# Designing a nanobody against an Ignatzschineria HEPN domain protein

This site on the HEPN domain-containing protein from Ignatzschineria poses a mixed chemical problem. An acidic helix near the end of the chain lies beside hydrophobic side chains and a loop bearing a lysine. A binder has to cover the nonpolar surface while compensating the polar groups it shields from water. The binder here is a nanobody, numbered sequentially along its chain. Every structure and outcome described is computed rather than measured.

Target sequence: MAVKSIDFLNFAEDLFKSASREIEYRNVVSRSYYSSLHLINSFVLNAPKKQQNLINYLCDTKEHLNEKVDSKTLRSFGLRLEQQRRNRVKADYYLHRHLSSYEAKNALKEAKICRALLEKEEDKNI

Starting nanobody: DVQLVESGGGLVQPGGSLRLSCAASESISRFLPMAWYRQGPGEQRELVAVIRLTGTIKYADSVKGRFTISRDNAKNMVYLLMSNLRPEDTAVYYCNREKNGPWGQGTQVTVSS

Modelled complex:
């Protein structure tokens, strides 16, 4: 395995520390999103291939079957990933809009919250 | 159902080393946390080490700096490398995904001169 989901977040954090240009902040947002996407894909047993289908699946508790994480927590992941995805779409595609260092810092925070949420869920049965 | 089989225990002198193995019947990348537990004679089973899906690792205070938990995704294995073993490390060691079981047979580690 060449990289792990945390490598995306660690890269984004290192980039943020030295960043001064908007393109760097945009990349912090984008890499933070993919850290969360890859983390969530690693534990969702019935994950769809497409990112939007994954979010829809996570948020629709009626569709959850045989998951290791309870449906309420899966929905929480879905809502958080949706917000992160919208921010990543802005960072990657909306070239004429402004993206600030504050937005990049918040993206790092949201990715860390996703990881903390999973650790809380993991600790329930240890 | 996932099968978890422990191996690698044995008799070792104080200060010695052992590597325990936990073989899984399916991919460990689909597991939430993996953990090693141990149970000494007349004692309750206690948590030794956890490797989380997030990648963070937690050790019991009594083993910090001496034990290392790791995994090998290609082989579907979780390991516990035990160094500088002490007589109080004598126990049956179990790997598990959940503290409530089901438990395997475990692997006996005996540290004695």
């Amino acid at each position: 395995m060449a990289v792990k989901s945390i490598d995306f977040l660690n890269f984004a954090e290192d980039l943020f520390k030295s960043a001064s240009r908007e393109i760097e902040y945009r990349n912090v947002v984008s890499r933070s999103y993919y850290s969360s996407l890859h983390l969530i894909n690693s534990f969702v047993l019935n994950a769809p291939k497409k990112q939007q289908n994954l979010i829809n699946y996570l948020c629709d508790t009626k569709e959850h079957l045989n998951e290791k994480v309870d449906s309420k927590t899966l929905r929480s992941f879905g809502l958080r990933l949706e917000q992160q995805r919208r921010n990543r779409v802005k960072a990657d595609y909306y070239l004429h809009r402004h993206l600030s260092s504050y937005e990049a810092k918040n993206a790092l925070k949201e990715a860390k919250i996703c990881r903390a949420l999973l650790e809380k869920e993991e600790d329930k049965n240890i | 159902d996932v099968q978890l089989v422990e191996s690698g225990g044995g008799l070792v002198q104080p200060g010695g080393s052992l590597r325990l193995s936990c073989a899984a019947s399916e991919s460990i990348s689909r597991f939430l946390p993996m953990a090693w537990y141990r149970q000494g004679p007349g004692e309750q089973r206690e948590l030794v080490a956890v490797i989380r899906l997030t990648g963070t690792i937690k050790y019991a205070d009594s083993v910090k700096g001496r034990f290392t938990i790791s995994r090998d995704n290609a082989k579907n294995m979780v390991y516990l490398l035990m160094s500088n073993l002490r007589p109080e490390d004598t126990a049956v060691y179990y790997c598990n995904r959940e503290k409530n079981g089901p438990w395997g047979q475990g692997t006996q580690v005996t540290v004695s001169s």

At the start, the nanobody's CDR2 lies against the target helix around Glu119 and Glu122, CDR1 reaches the target's Lys68 and Val69, and CDR3 meets its terminal Asn125 and Ile126. Each mutation is made on, and compared with, the working design, meaning the best so far.

## Trial 1: Glycine in place of Leu32

Glycine in place of Leu32 in CDR1 leaves predicted affinity about the same, and leucine stays. Contact with the target's Lys68 and Val69 disappears, and glycine only grazes Glu122. The binder's Phe31 gains contact with target Leu45, while its Leu53 leaves target Ser42. Either leucine contributes little here or the rearrangement offsets its removal.

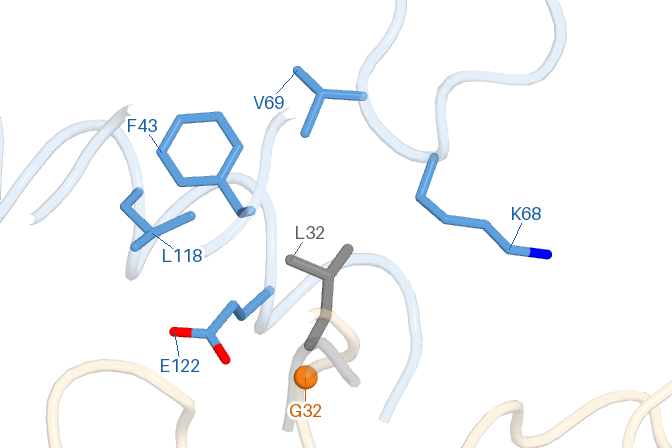
Glycine (orange) in place of Leu32 (gray), with target Phe43, Lys68, Val69, Leu118 and Glu122 in blue. Throughout, dashed lines are the polar contacts of just the one model drawn; some don't hold up in repeat predictions, and the text doesn't count them.

## Trial 2: Tyrosine in place of Arg52

With tyrosine in place of Arg52 in CDR2, predicted affinity increases, and the mutation is kept. Arginine lies against the target's Glu119 and Glu122 and forms a salt bridge with Asp123. Tyrosine rests against these residues and Ile126, and hydrogen-bonds to Asp123. The binder's Leu32 also trades target Lys68 for Glu122 and gains a backbone hydrogen bond to Asn125.

An acidic surface evidently need not be met with a positive charge. A plausible reading is that the ring covers the carbon portions of the acidic side chains while the hydroxyl preserves a polar link.

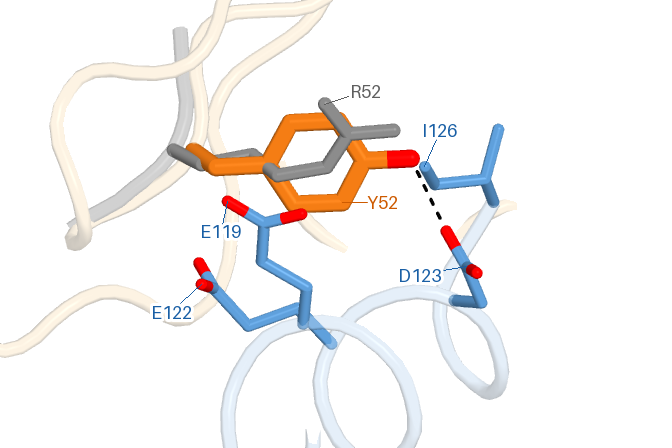
Tyrosine in place of Arg52, with target Glu119, Glu122, Asp123 and Ile126.

## Trial 3: Tryptophan in place of Lys99

Tryptophan in place of Lys99 in CDR3 ranks far worse, so lysine remains. The main-chain hydrogen bond with the target's Asn125 survives, but lysine's close fit against Asn125 and Ile126 is lost. A slender, flexible side chain can probably follow the end of the target in a way that a rigid indole ring cannot.

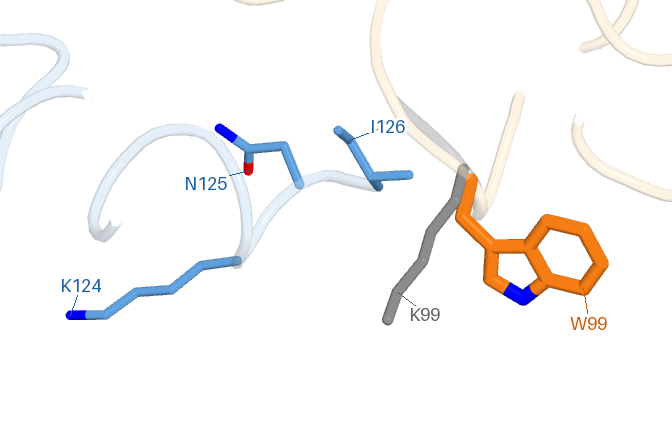
Tryptophan in place of Lys99, with target Lys124, Asn125 and Ile126.

## Trial 4: Aspartate in place of Glu98

Aspartate in place of Glu98 in CDR3 is expected to enhance affinity and joins the working design. The mutation keeps the negative charge and shortens the side chain by a methylene group. Both residues merely brush the target's Asn125, so the contacts do not explain the gain.

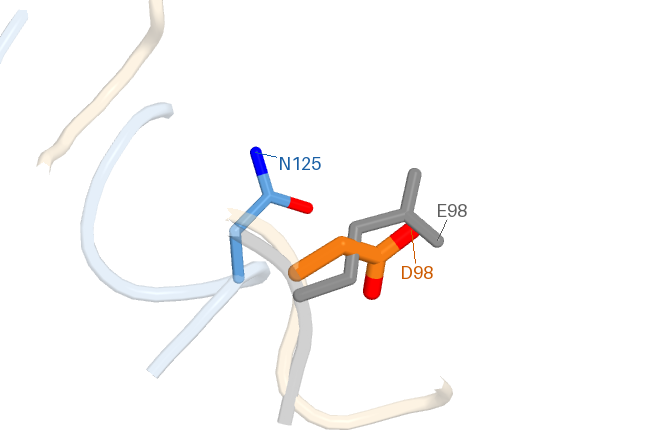
Aspartate in place of Glu98, with target Asn125.

## Trial 5: Phenylalanine in place of Tyr52

With phenylalanine in place of Tyr52, predicted affinity decreases sharply, and tyrosine is retained. The ring still meets the target's Glu119 and Glu122 and reaches Ile126, while the binder's Pro33 gains contact with target Asn125. However, both the contact and the hydrogen bond with target Asp123 vanish. Since the two side chains differ only by a hydroxyl, that group appears central to tyrosine's advantage.

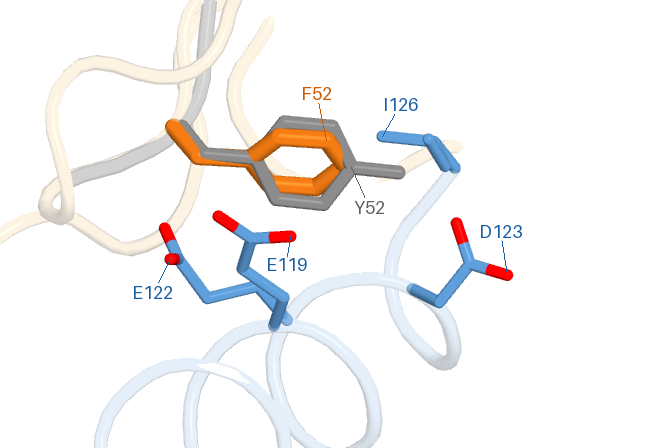
Phenylalanine in place of Tyr52, with target Glu119, Glu122, Asp123 and Ile126.

## Trial 6: Tryptophan in place of Leu32

Tryptophan in place of Leu32 ranks better and is carried forward. In the working design, leucine touches the target's Phe43 and Glu122 and makes a backbone hydrogen bond to Asn125. Tryptophan keeps Phe43 and Glu122, adds Lys68 and Val69, and makes its backbone hydrogen bond to Lys68 instead. The binder's Pro33 also settles against target Asn125.

The broad indole seems able to span the target's helices and loop at once, offering more nonpolar coverage than either leucine or glycine.

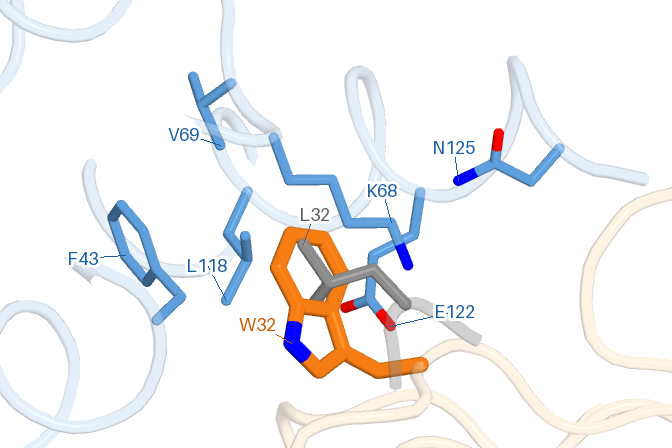
Tryptophan in place of Leu32, with target Phe43, Lys68, Val69, Leu118, Glu122 and Asn125.

## Trial 7: Phenylalanine in place of Tyr52

Phenylalanine in place of Tyr52, now alongside the binder's Trp32, is expected to reduce affinity and is not kept. This time the ring contacts the target's Asp123 as well as Glu119, Glu122 and Ile126, but it cannot supply the hydrogen bond. The binder's Lys58 forms a salt bridge with target Asp123, and its Thr54 gains a backbone hydrogen bond to target Glu122 while losing its fit against Arg115. These adjustments may soften the loss of the hydroxyl without making up for it.

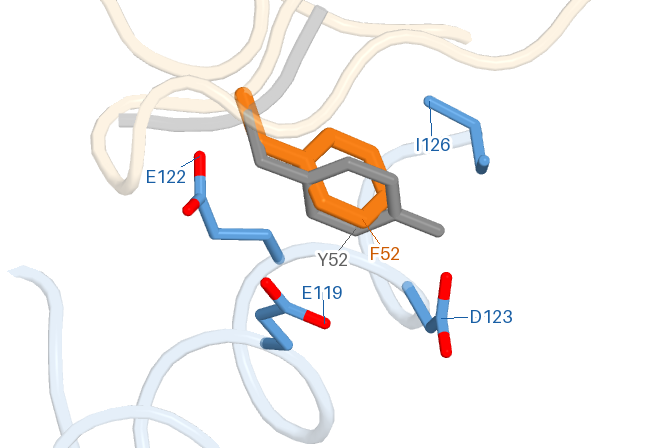
Phenylalanine in place of Tyr52, beside target Glu119, Glu122, Asp123 and Ile126.

## Trial 8: Tryptophan in place of Lys99

Tryptophan in place of Lys99, tried with the binder's Asp98 and Trp32 present, again ranks far worse. Lysine stays, with its main-chain hydrogen bond to the target's Asn125 and its fit against Asn125 and Ile126. The variant cannot be placed reliably on the target, so its contacts cannot be interpreted.

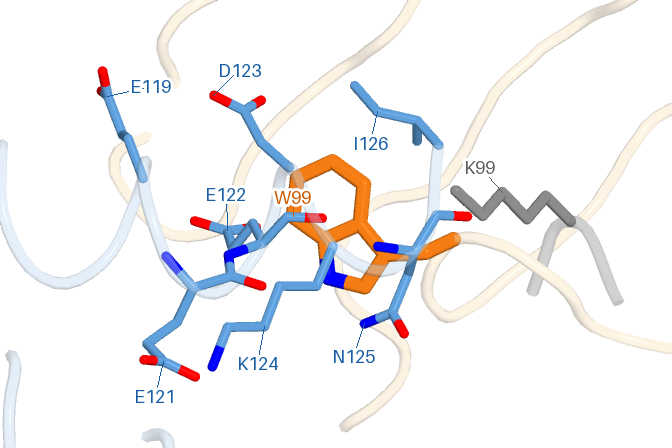
Tryptophan in place of Lys99, overlaid on the earlier design's pose, with target Glu119 and Glu121 through Ile126.

## Trial 9: Leucine in place of Arg30

Leucine in place of Arg30 in CDR1 makes no appreciable difference to predicted affinity, and arginine remains. Either residue leans on the target's Leu45, and the binder's Lys99 gains a hydrogen bond to the backbone of target Ile126. Arginine's charge seems dispensable, perhaps because its carbon chain and leucine offer similar surfaces.

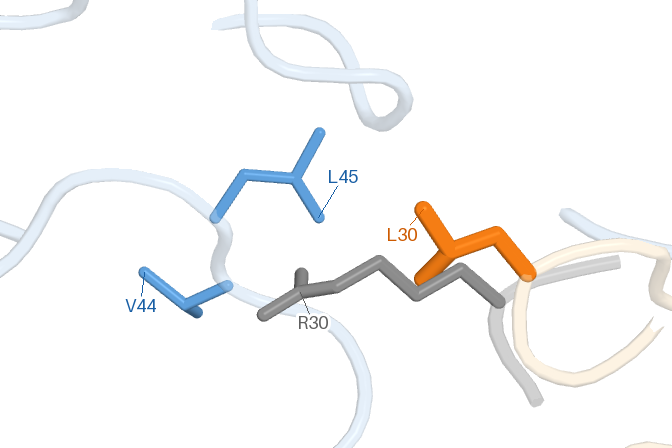
Leucine in place of Arg30, with target Val44 and Leu45.

## Trial 10: Alanine in place of Pro33

Alanine in place of Pro33 in CDR1 is expected to reduce affinity greatly and is dropped. Proline nestles against the target's Glu122, Asn125 and Ile126. Alanine loses Asn125 but adds a backbone hydrogen bond to Glu122. The binder's Trp32 loses target Phe43 and its backbone bond to Lys68.

New contacts, from Trp32 to target Glu121 and from framework Leu47 to target Ile126, do not compensate. Proline's ring restricts the backbone and may hold the neighboring tryptophan in position.

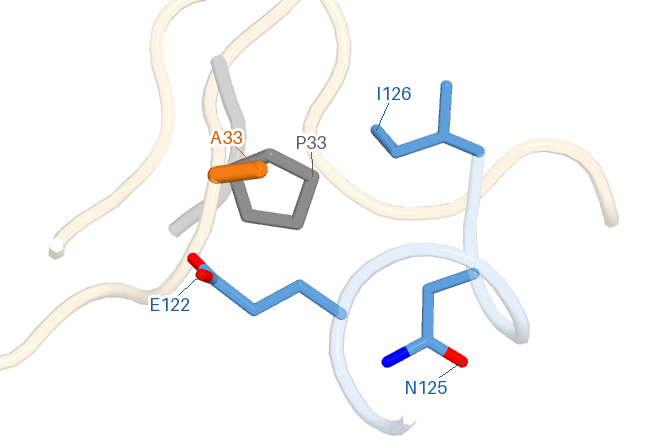
Alanine in place of Pro33, with target Glu122, Asn125 and Ile126.

## Trial 11: Tyrosine in place of Arg97

With tyrosine in place of Arg97 in CDR3, predicted affinity increases, and the working design takes the mutation. Arginine only skims the target's Asn125, and tyrosine makes similarly faint contact with Asn125 and Lys68. Elsewhere, the binder's Arg30 gains a backbone hydrogen bond to target Lys68, and its Lys99 bonds to the backbone of target Ile126.

The benefit may therefore be indirect. Removing a positive charge that sat near target Lys68 in the starting design could also help.

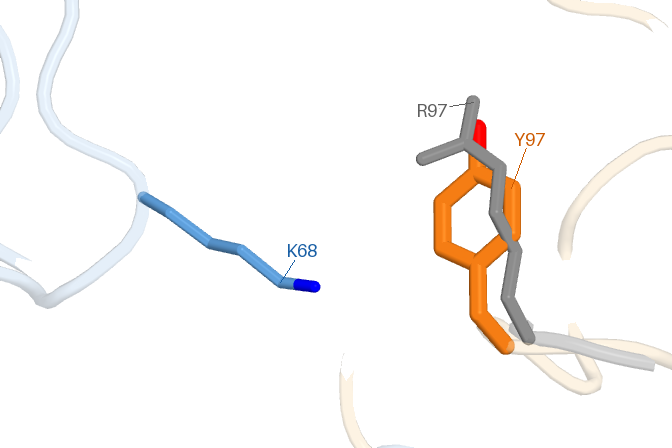
Tyrosine in place of Arg97, with target Lys68.

## Trial 12: Valine in place of Leu53

Valine in place of Leu53 in CDR2 ranks much worse, and leucine is kept. Both make a backbone hydrogen bond to the target's Glu122 and touch Leu118, but valine rests against Glu122 and no longer reaches Phe43. The backbone bond from binder Arg30 to target Lys68 also goes. Hydrophobic character alone seems insufficient: this patch probably needs leucine's extra length.

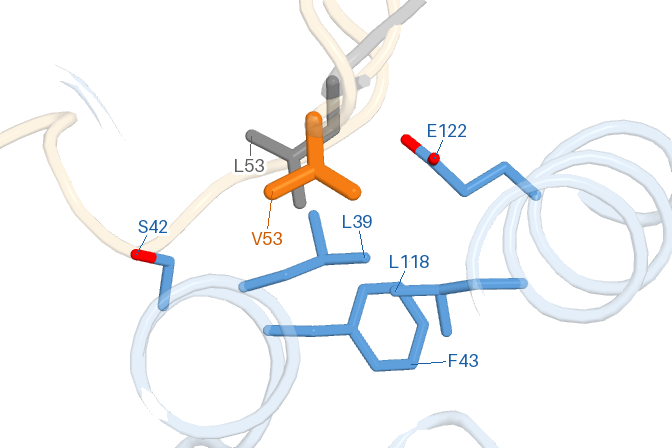
Valine in place of Leu53, with target Leu39, Ser42, Phe43, Leu118 and Glu122.

## Trial 13: Glycine in place of Pro33

With glycine in place of Pro33, predicted affinity decreases steeply, so proline stays. Glycine forms a backbone hydrogen bond to the target's Glu122 but gives up proline's snug fit against Glu122, Asn125 and Ile126. The binder's Trp32 leaves target Phe43, and both it and Arg30 lose their backbone bonds to target Lys68. Lost surface and a more flexible loop are both likely contributors.

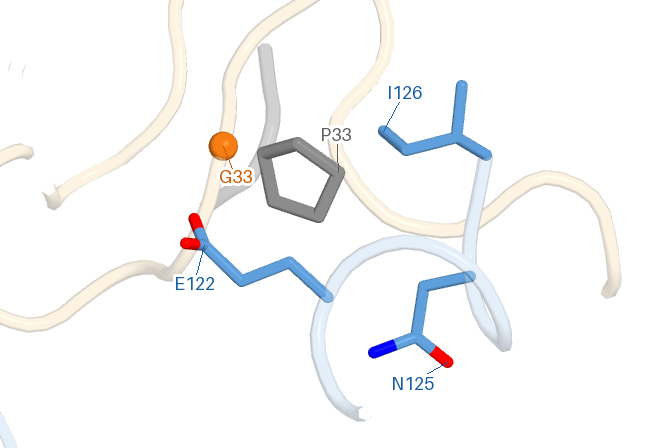
Glycine in place of Pro33, with target Glu122, Asn125 and Ile126.

## Trial 14: Serine in place of Pro33

Serine in place of Pro33 ranks far worse and is set aside. Serine lies against the target's Ile126 and makes a backbone hydrogen bond to Glu122, but lacks proline's close fit with Glu122 and Asn125. The binder's Trp32 picks up target Glu121, yet it and Arg30 again lose their bonds to target Lys68. A small polar side chain appears to be no substitute for the ring.

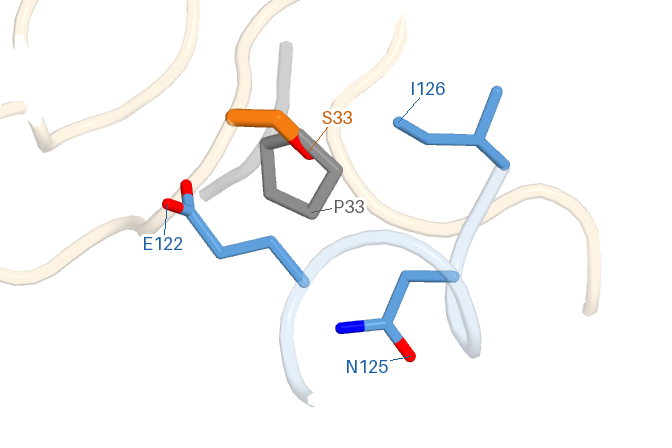
Serine in place of Pro33, with target Glu122, Asn125 and Ile126.

## Trial 15: Valine in place of Pro33

Valine in place of Pro33 is expected to reduce affinity markedly, leaving the working design unchanged. Valine retains the target's Glu122 and Ile126 and adds the backbone bond to Glu122, but misses Asn125. The binder's Trp32 loses target Phe43 and its bond to Lys68. Because valine is nonpolar and close to proline in size, the result suggests that ring shape and backbone restraint matter more than bulk.

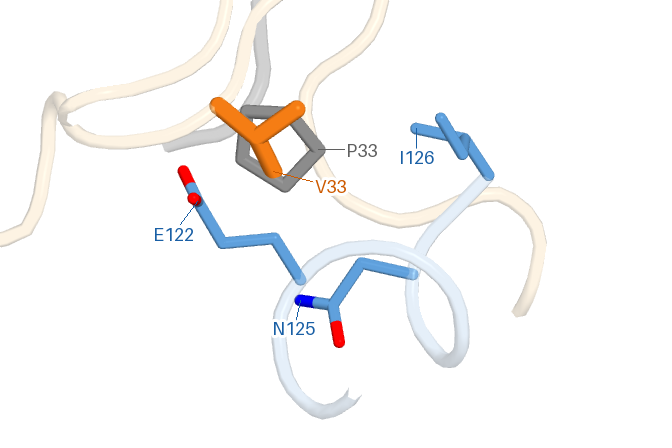
Valine in place of Pro33, with target Glu122, Asn125 and Ile126.

## Trial 16: Leucine in place of Trp32

Leucine in place of Trp32 restores the starting residue and ranks worse, so tryptophan remains. Leucine keeps the target's Leu118 and Glu122 but loses Phe43, Lys68 and Val69, and its backbone hydrogen bond shifts from Lys68 to Asn125. The binder's Arg30 also loses its bond to target Lys68. This supports the idea that tryptophan helps by bridging to the target loop.

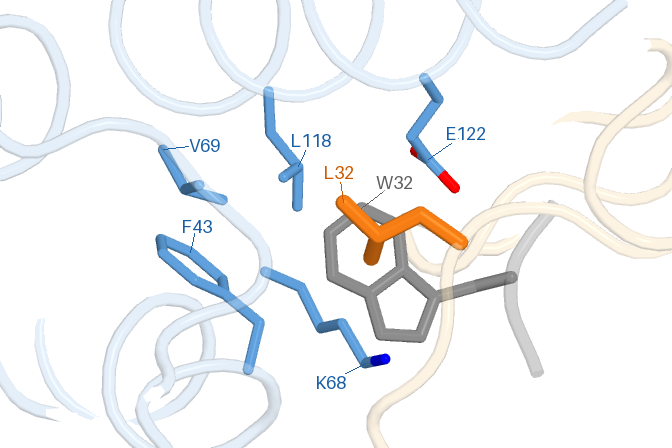
Leucine in place of Trp32, with target Phe43, Lys68, Val69, Leu118 and Glu122.

## Trial 17: Proline in place of Tyr52

With proline in place of Tyr52, predicted affinity decreases greatly, and tyrosine stays. Coverage of the target's Glu119, Glu122 and Asp123 shrinks to a glancing touch on Glu122, and the Asp123 hydrogen bond is gone. The binder's Thr54 and Thr56 both lose their hydrogen bonds to target Glu119, although its Arg30 gains one to the backbone of target Asn66. Proline probably distorts CDR2 as well as removing the aromatic ring.

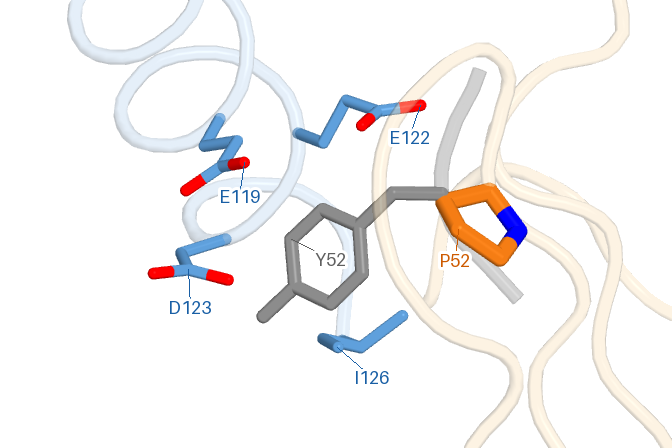
Proline in place of Tyr52, with target Glu119, Glu122, Asp123 and Ile126.

## The final design

The best design carries tryptophan in place of Leu32, tyrosine in place of Arg52, tyrosine in place of Arg97 and aspartate in place of Glu98. It ranks far better than the starting nanobody, and its interface is predicted with confidence.

Final nanobody: DVQLVESGGGLVQPGGSLRLSCAASESISRFWPMAWYRQGPGEQRELVAVIYLTGTIKYADSVKGRFTISRDNAKNMVYLLMSNLRPEDTAVYYCNYDKNGPWGQGTQVTVSS

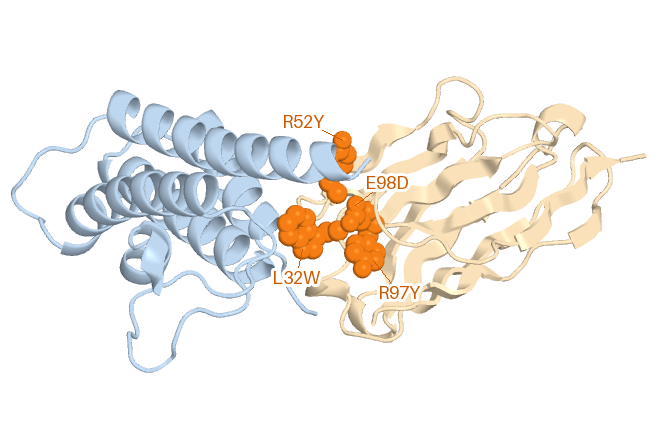
The whole final complex, with the target in pale blue, the binder in pale orange and the side chains that differ from the start as orange spheres.

## What this target wants from a binder

In CDR1, the predictions favor a large aromatic residue followed by a rigid one. Trp32 spans the target's Phe43, Leu118 and Glu122 and the loop at Lys68 and Val69, while Pro33 fits against the end of the terminal helix.

In CDR2, they favor Tyr52, whose ring covers the acidic helix and whose hydroxyl reaches target Asp123, and Leu53, which is long enough to meet target Phe43. The binder's Thr54 and Thr56 supply hydrogen bonds to target Glu119, though neither is tested by mutation.

In CDR3, they favor a slender Lys99 along the target's Asn125 and Ile126. Tyr97 and Asp98 are also preferred, despite little direct contact. Binder position 30, in CDR1, accepts arginine or leucine about equally.

The predictions argue against replacing the binder's Pro33, even for an added backbone hydrogen bond, and against shortening Leu53 or shrinking Trp32. They likewise disfavor phenylalanine or proline at binder position 52 and tryptophan at position 99.